A tyrosine on a loop, flanked by strands bearing hydrophobic and basic side chains, is the landmark of this site on a fascin-like domain-containing protein from Terrisporobacter.

Target sequence: MSIESREPVIQVGPGPASQPWIIPGPGPVIPPFPTETEPGPVIPPGQDIPRVKIKSLFSNAFIIVGYDEVLYAVGAIPQQGETFRIIPINNYQVKLRIVGGQFVRIDYNGALVADANKNNATIFNIFRTGYMEFSLMAPQGKYVNVKQRDNMLVARSEYAGPRTRFKFRMVD

Starting minibinder, 66 residues: DEEERWKDSGDPALLRRQYRRLLRSLARGPSPDERRLVFDFFGPFEGDLPAADQRALLAEFGLSFD

The predicted pose of the binder on its target:
Amino acid sequence: MSIESREPVIQVGPGPASQPWIIPGPGPVIPPFPTETEPGPVIPPGQDIPRVKIKSLFSNAFIIVGYDEVLYAVGAIPQQGETFRIIPINNYQVKLRIVGGQFVRIDYNGALVADANKNNATIFNIFRTGYMEFSLMAPQGKYVNVKQRDNMLVARSEYAGPRTRFKFRMVD
Amino acid sequence: DEEERWKDSGDPALLRRQYRRLLRSLARGPSPDERRLVFDFFGPFEGDLPAADQRALLAEFGLSFD
Repeated sequence: MSIESREPVIQVGPGPASQPWIIPGPGPVIPPFPTETEPGPVIPPGQDIPRVKIKSLFSNAFIIVGYDEVLYAVGAIPQQGETFRIIPINNYQVKLRIVGGQFVRIDYNGALVADANKNNATIFNIFRTGYMEFSLMAPQGKYVNVKQRDNMLVARSEYAGPRTRFKFRMVD
Repeated sequence: DEEERWKDSGDPALLRRQYRRLLRSLARGPSPDERRLVFDFFGPFEGDLPAADQRALLAEFGLSFD
């Protein structure tokens, strides 16, 4: 096994995850910070970006899009999970899109909602925290976490904790 | 056996399959610049997939990244 998820809770990245207690190890490659004056906000063609399932390590459940278009970490098996593209904007920032569907934005309450077009999509900071593990941070500096009560994805955490850990796998 | 794929994060075969899926996606036709960005972002973590395995898989798809 080449890439292996160790068990770190990692706060990594240029935002709050540049905190001293998280040292990127040789496993996770932290991409260079964006150094370009205008990183291309242009979304890559998209059709060649890997399709992924995303699982919350807190609820041990796959992310689905609810009837209200809000994201919930409640899928018990991979087939229940929504299929996403994690679309890199640059080495540290991504947009999220439902395959064949809408982009993800953060609403006024901090909830992640899959109803955006490419222009209104939230640009998340993404931090690799282990073997295909990551955390997301919203523009206002809040990490995306999974609410304990209903497993809704919300951008409310000031710190990267257990509820902010996600894992992805590429699918066909 | 999809649940098995998600339970064992230490499985070397899983890492090779994930790397292969990434490379297959990249070989299908993004521009070289898009390949680099996607590769850097989705590639396996350094140290978890041996360099020889990575080289072999890159060669299988005719890909090269510096």

The structures and every shift in binding described here were computed, with nothing measured at the bench.

In the starting model, the binder's first helix laid W6 against the target's strands. Its second helix hydrogen-bonded to the backbone of target M170 through Q18 and R21, and its third presented F41, F42 and F45. Each candidate was built on the best design so far and compared with it.

The first candidate was R5D/S9E. R5, in helix 1, only grazed target R169, and S9, in the following loop, had no lasting contact. The pair was predicted to improve binding greatly and was kept. In a shifted pose, D5 lay against target R169 and made a backbone hydrogen bond to it, while E9 met target Y131 and formed a salt bridge with K167. Acidic side chains probably suited this basic patch, though neither swap was tested alone.

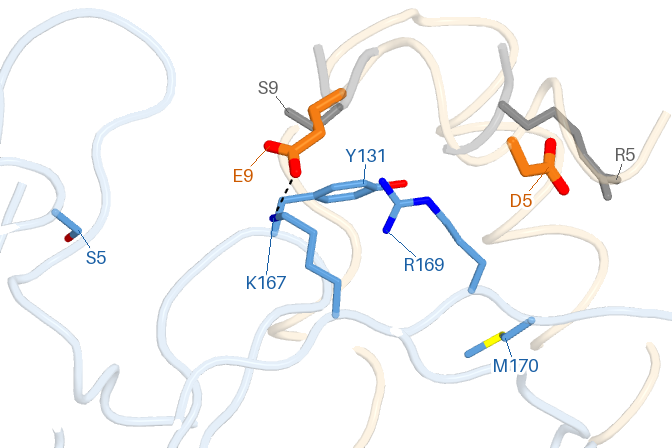
R5D/S9E near target Y131, K167 and R169, with old side chains gray, new ones orange and target residues blue. In every panel, a dashed line is a polar contact in that particular model; a bond that most other predictions lack is treated as absent in the text.

L15K/E46A changed a helix 2 leucine resting on target Y131 and a helix 3 glutamate skimming target Y131, M132 and M170. Predicted binding improved, and both swaps were carried forward. K15 stayed on the tyrosine, A46 settled against target M132, and binder F45 gained contact with target I126 and E133. Removing a charge beside the methionines may have helped helix 3 seat.

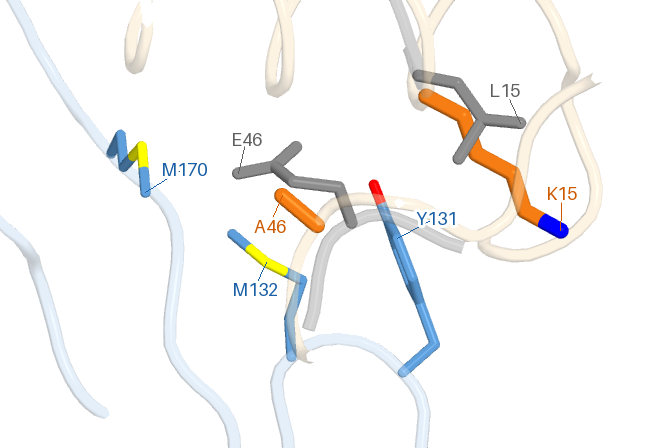
L15K/E46A beside target Y131, M132 and M170.

In W6Q/R28H, the outgoing tryptophan had touched target K53, K55, F62, P78, K167, F168 and R169, while R28 in helix 2 brushed target D48. This candidate was predicted to impair binding and was dropped. Neither new residue held a contact. The likely cost was the indole ring, whose broad face can cover both aromatic rings and the hydrocarbon stems of basic residues.

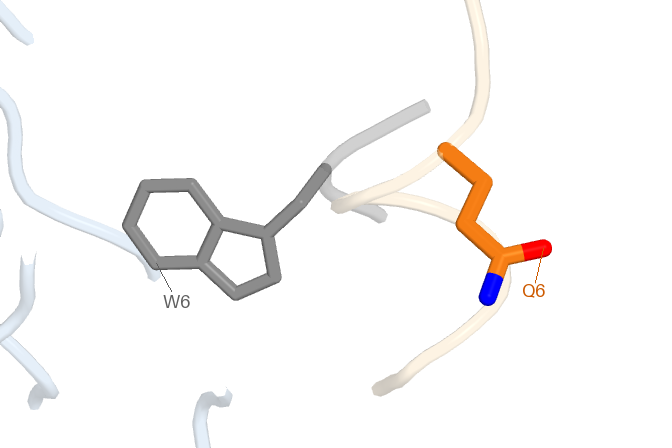
W6Q, with the old binder overlaid on the new pose and no target residue near enough to draw.

Next came two binder loop swaps, P30R/D48F. P30 had no stable partner, and binder D48 leaned on target Y131. They were predicted to impair binding and were discarded. Neither R30 nor F48 engaged the target consistently, so the lost tyrosine contact or altered loop geometry may have been responsible.

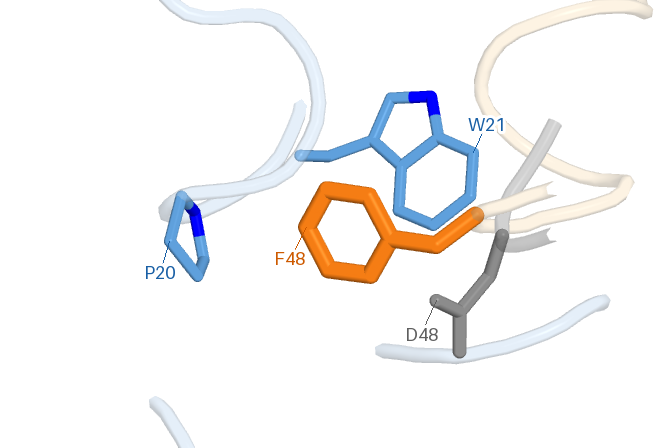
Binder D48F near target P20 and W21, with the old binder superposed on the new pose.

L14I/K15L altered helix 2 neighbors that both lay against target Y131. Modelled binding was impaired, so L14 and K15 stayed. L15 still met the tyrosine, but I14 hardly reached it, and binder F45 lost target I126, E133 and F134. A change in fit here seems to have spread to helix 3.

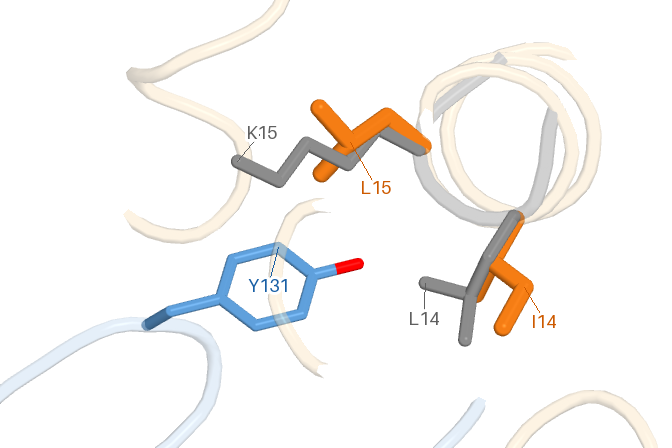
L14I/K15L at target Y131, with the old binder overlaid on the new pose.

E9D/G29I involved the glutamate paired with target K167, close to the like-charged E133, and a loop glycine grazing target D48. Together they were predicted to improve binding, giving a new best design so far. D9 remained near target E133 but bridged both K167 and R169, while I29 made little contact. The added salt bridge is a plausible cause, although the isoleucine may have contributed.

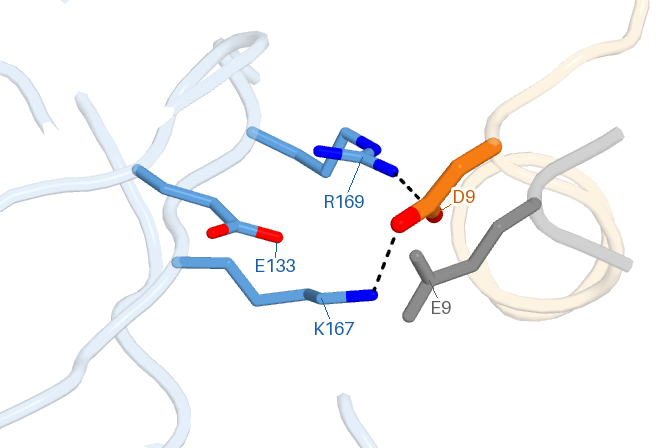
E9D among target E133, K167 and R169.

Before L22A/L37M, L22 in helix 2 touched target M170, and L37 in helix 3 covered target P88, I89 and N90. Predicted binding was essentially unchanged, and the swaps were not kept. A22 still reached target M170, while M37 retained only P88, suggesting that neither leucine was essential.

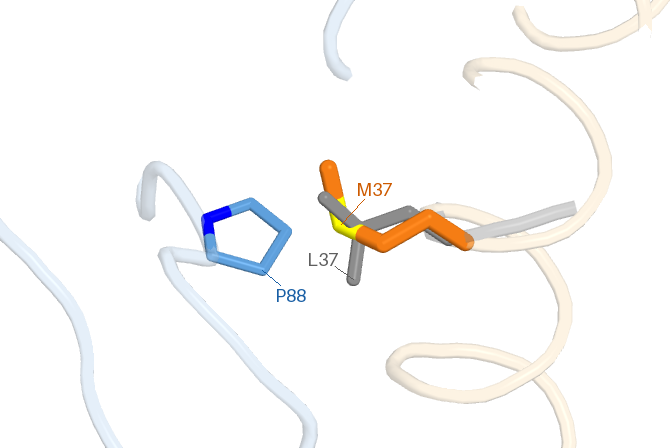
L37M at target P88, with the old binder superposed on the new pose.

E2R/L37A replaced the same L37 along with a helix 1 glutamate that paired with target K53 and touched P78. The prediction hardly moved, so the best design so far stood. Both new residues made only glancing contact, but binder D1 took over the salt bridge to target K53, perhaps compensating.

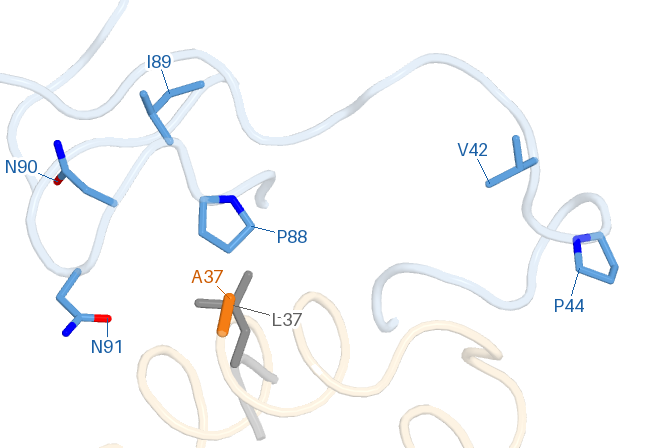
L37A near target P88, I89, N90 and N91.

In S31D/A46P, the loop serine had no regular contact, and the alanine by now only skimmed target Y131 and M132. The pair was predicted to impair binding severely and was rejected. The pose shifted, with neither new residue engaged. Such light contacts hardly explain so large a loss, but proline, lacking a backbone NH, may have distorted helix 3.

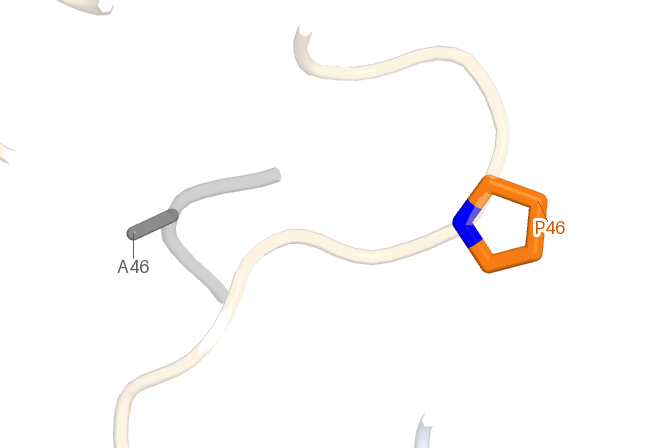
A46P, with the old binder overlaid on the new pose and no target residue within drawing range.

I29M/A46V changed that alanine and the loop isoleucine that brushed target D48. Binding was predicted to stay about level, and neither swap was adopted. M29 reached target D48 and I49, and V46 met M132. Losses elsewhere, including binder F42's contact with target I49, may have offset these gains.

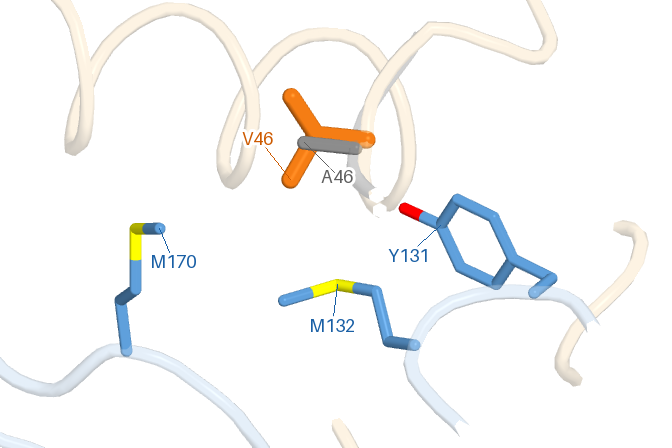
A46V beside target Y131, M132 and M170.

D5R/F41L replaced the aspartate on target R169 and the phenylalanine set against target I86, P88, N91, V94 and I126. It was predicted to impair binding and was set aside. R5 scarcely met target R169, and L41 held only P88 and V94. Charge repulsion and a less well filled hydrophobic patch could each have contributed.

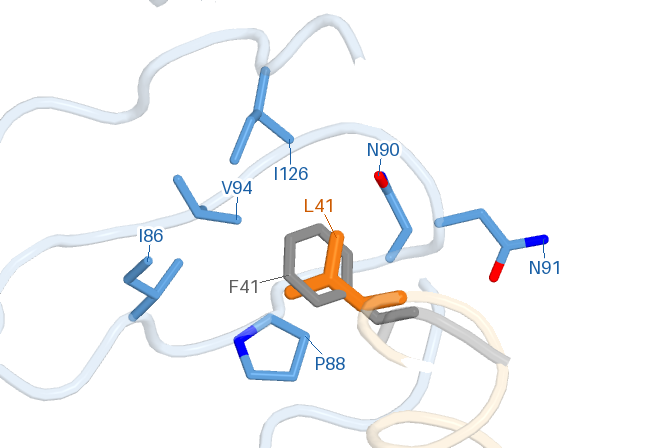
F41L among target I86, P88, N91, V94 and I126.

For K15H/D40L, the outgoing lysine rested on target Y131, and the helix 3 aspartate just reached target N91. Computed binding was impaired, and both originals stayed. H15 kept the tyrosine contact, while L40 met target N91 and made a backbone hydrogen bond to R128. Those contacts do not explain the result, but the pose shifted and binder F41 lost target I86, which may have mattered.

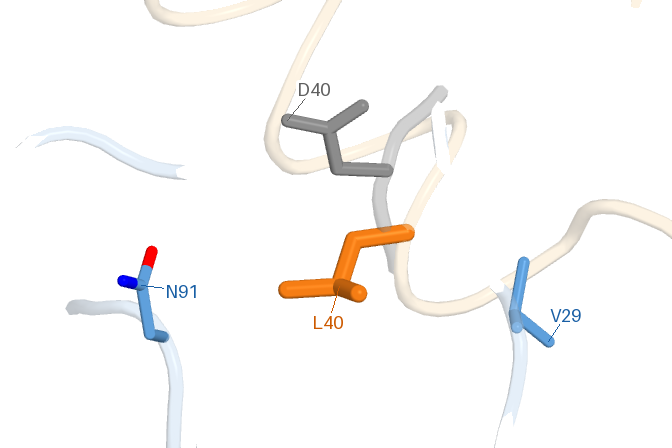
D40L near target V29 and N91, with the old binder superposed on the new pose.

D40N/F45Q changed the same aspartate and a phenylalanine that contacted target I126, R128, M132, E133, F134 and F168, with a main-chain hydrogen bond to M132. The swaps were predicted to impair binding and were dropped. In a shifted pose, N40 hydrogen-bonded to target N91, but Q45 retained only R128. A flexible amide probably could not replace the ring's packing.

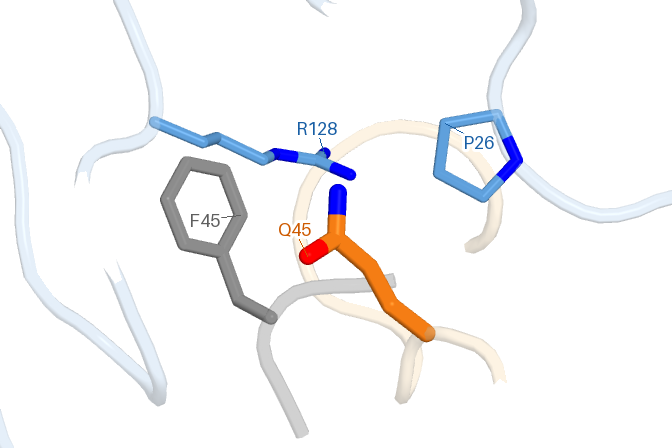
F45Q near target P26 and R128, with the old binder overlaid on the new pose.

G43Y/A46V lay within helix 3, where G43 had no lasting partner and A46 grazed target Y131 and M132. Predicted binding was about the same, so neither was kept. Y43 reached target P28, I30 and P31, and V46 met M132, but binder F42 lost target I49 and I86. Contact with that proline-rich, possibly flexible stretch may only have balanced the loss.

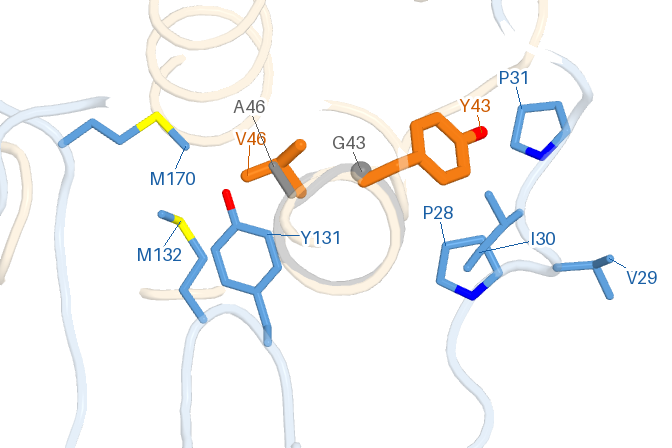
G43Y/A46V near target P28, I30, P31 and M132, with the old binder superposed on the new pose.

A46V/D53E combined the lightly engaged alanine with a helix 4 aspartate that had no stable contact. No real change in binding was predicted, and the best design so far remained. V46 touched target M132, E53 stayed free, and binder F45 lost target E133. Valine appeared to be tolerated without adding anything.

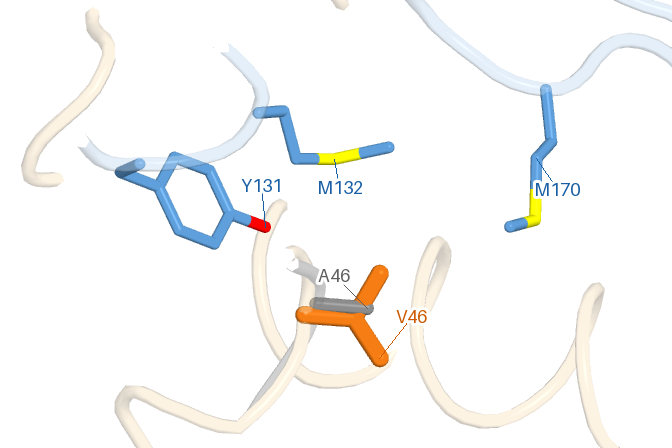
A46V with target Y131, M132 and M170.

E2T/D40P replaced the glutamate on target K53 and P78 and the aspartate at the edge of target N91. This pair was predicted to impair binding and was discarded. T2 only brushed target P78 and Q79, and P40 grazed N91. Since an earlier candidate had lost E2 without evident cost, proline within helix 3 was the likelier cause.

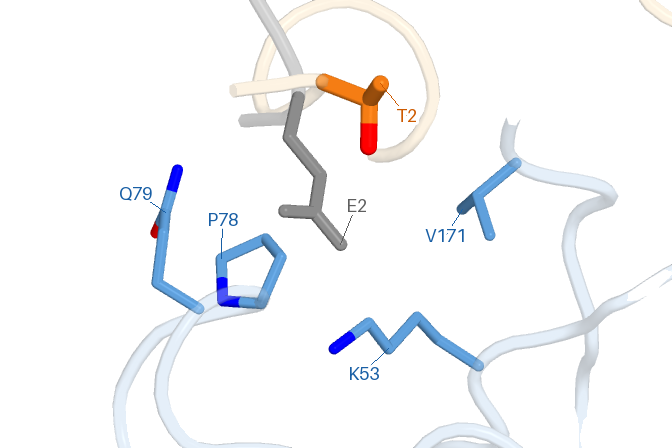
E2T near target K53, P78, Q79 and V171.

E2L/A46V again exchanged the glutamate paired with target K53 and the alanine skimming target Y131 and M132. Modelled binding held roughly steady, and the swaps were not retained. L2 found no regular partner, while V46 lay on target M132. This further suggested that E2's salt bridge was dispensable.

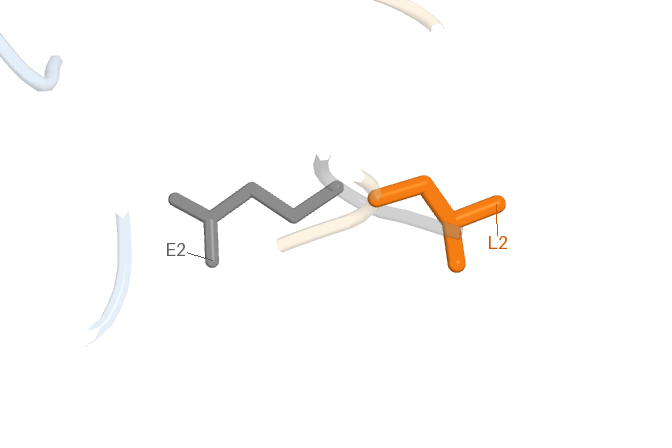
E2L, with the old binder overlaid on the new pose and no target residue close enough to show.

The best design overall carried R5D/S9D/L15K/G29I/E46A, which together were predicted to improve binding greatly over the start, with a confidently modelled interface.

Its sequence: DEEEDWKDDGDPALKRRQYRRLLRSLARIPSPDERRLVFDFFGPFAGDLPAADQRALLAEFGLSFD

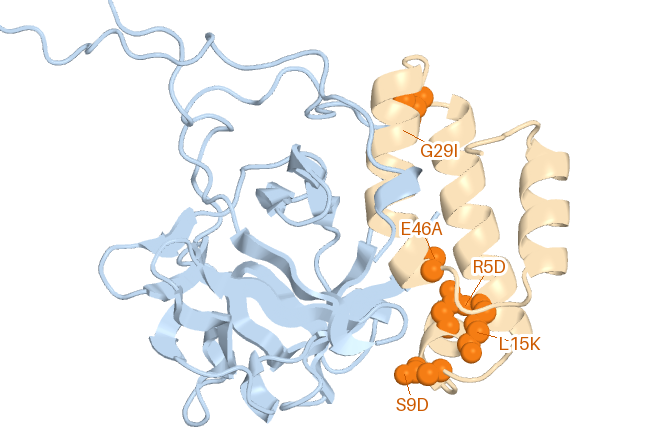
The whole final complex, with the target pale blue, the binder pale orange and side chains that differ from the start as orange spheres.

The predictions favor a binder built on large aromatic side chains: W6 against target F62 and its basic neighbors, F41 on the patch around target P88 and V94, and F45 beside target M132 and F134. Binder F42, Q18 and R21 also formed part of the interface but were never varied. Around this core, the models favor acidic residues at binder positions 5 and 9, facing target K167 and R169, along with L14, K15 beside target Y131, and alanine or valine at 46. All of these preferences rest on paired swaps.

Binder positions 22 and 37 were forgiving, as position 2 appeared to be, and extra peripheral contacts brought no predicted gain when others were lost. The predictions argue against shrinking the aromatic anchors, returning arginine to position 5, or putting proline at 40 or 46 in helix 3.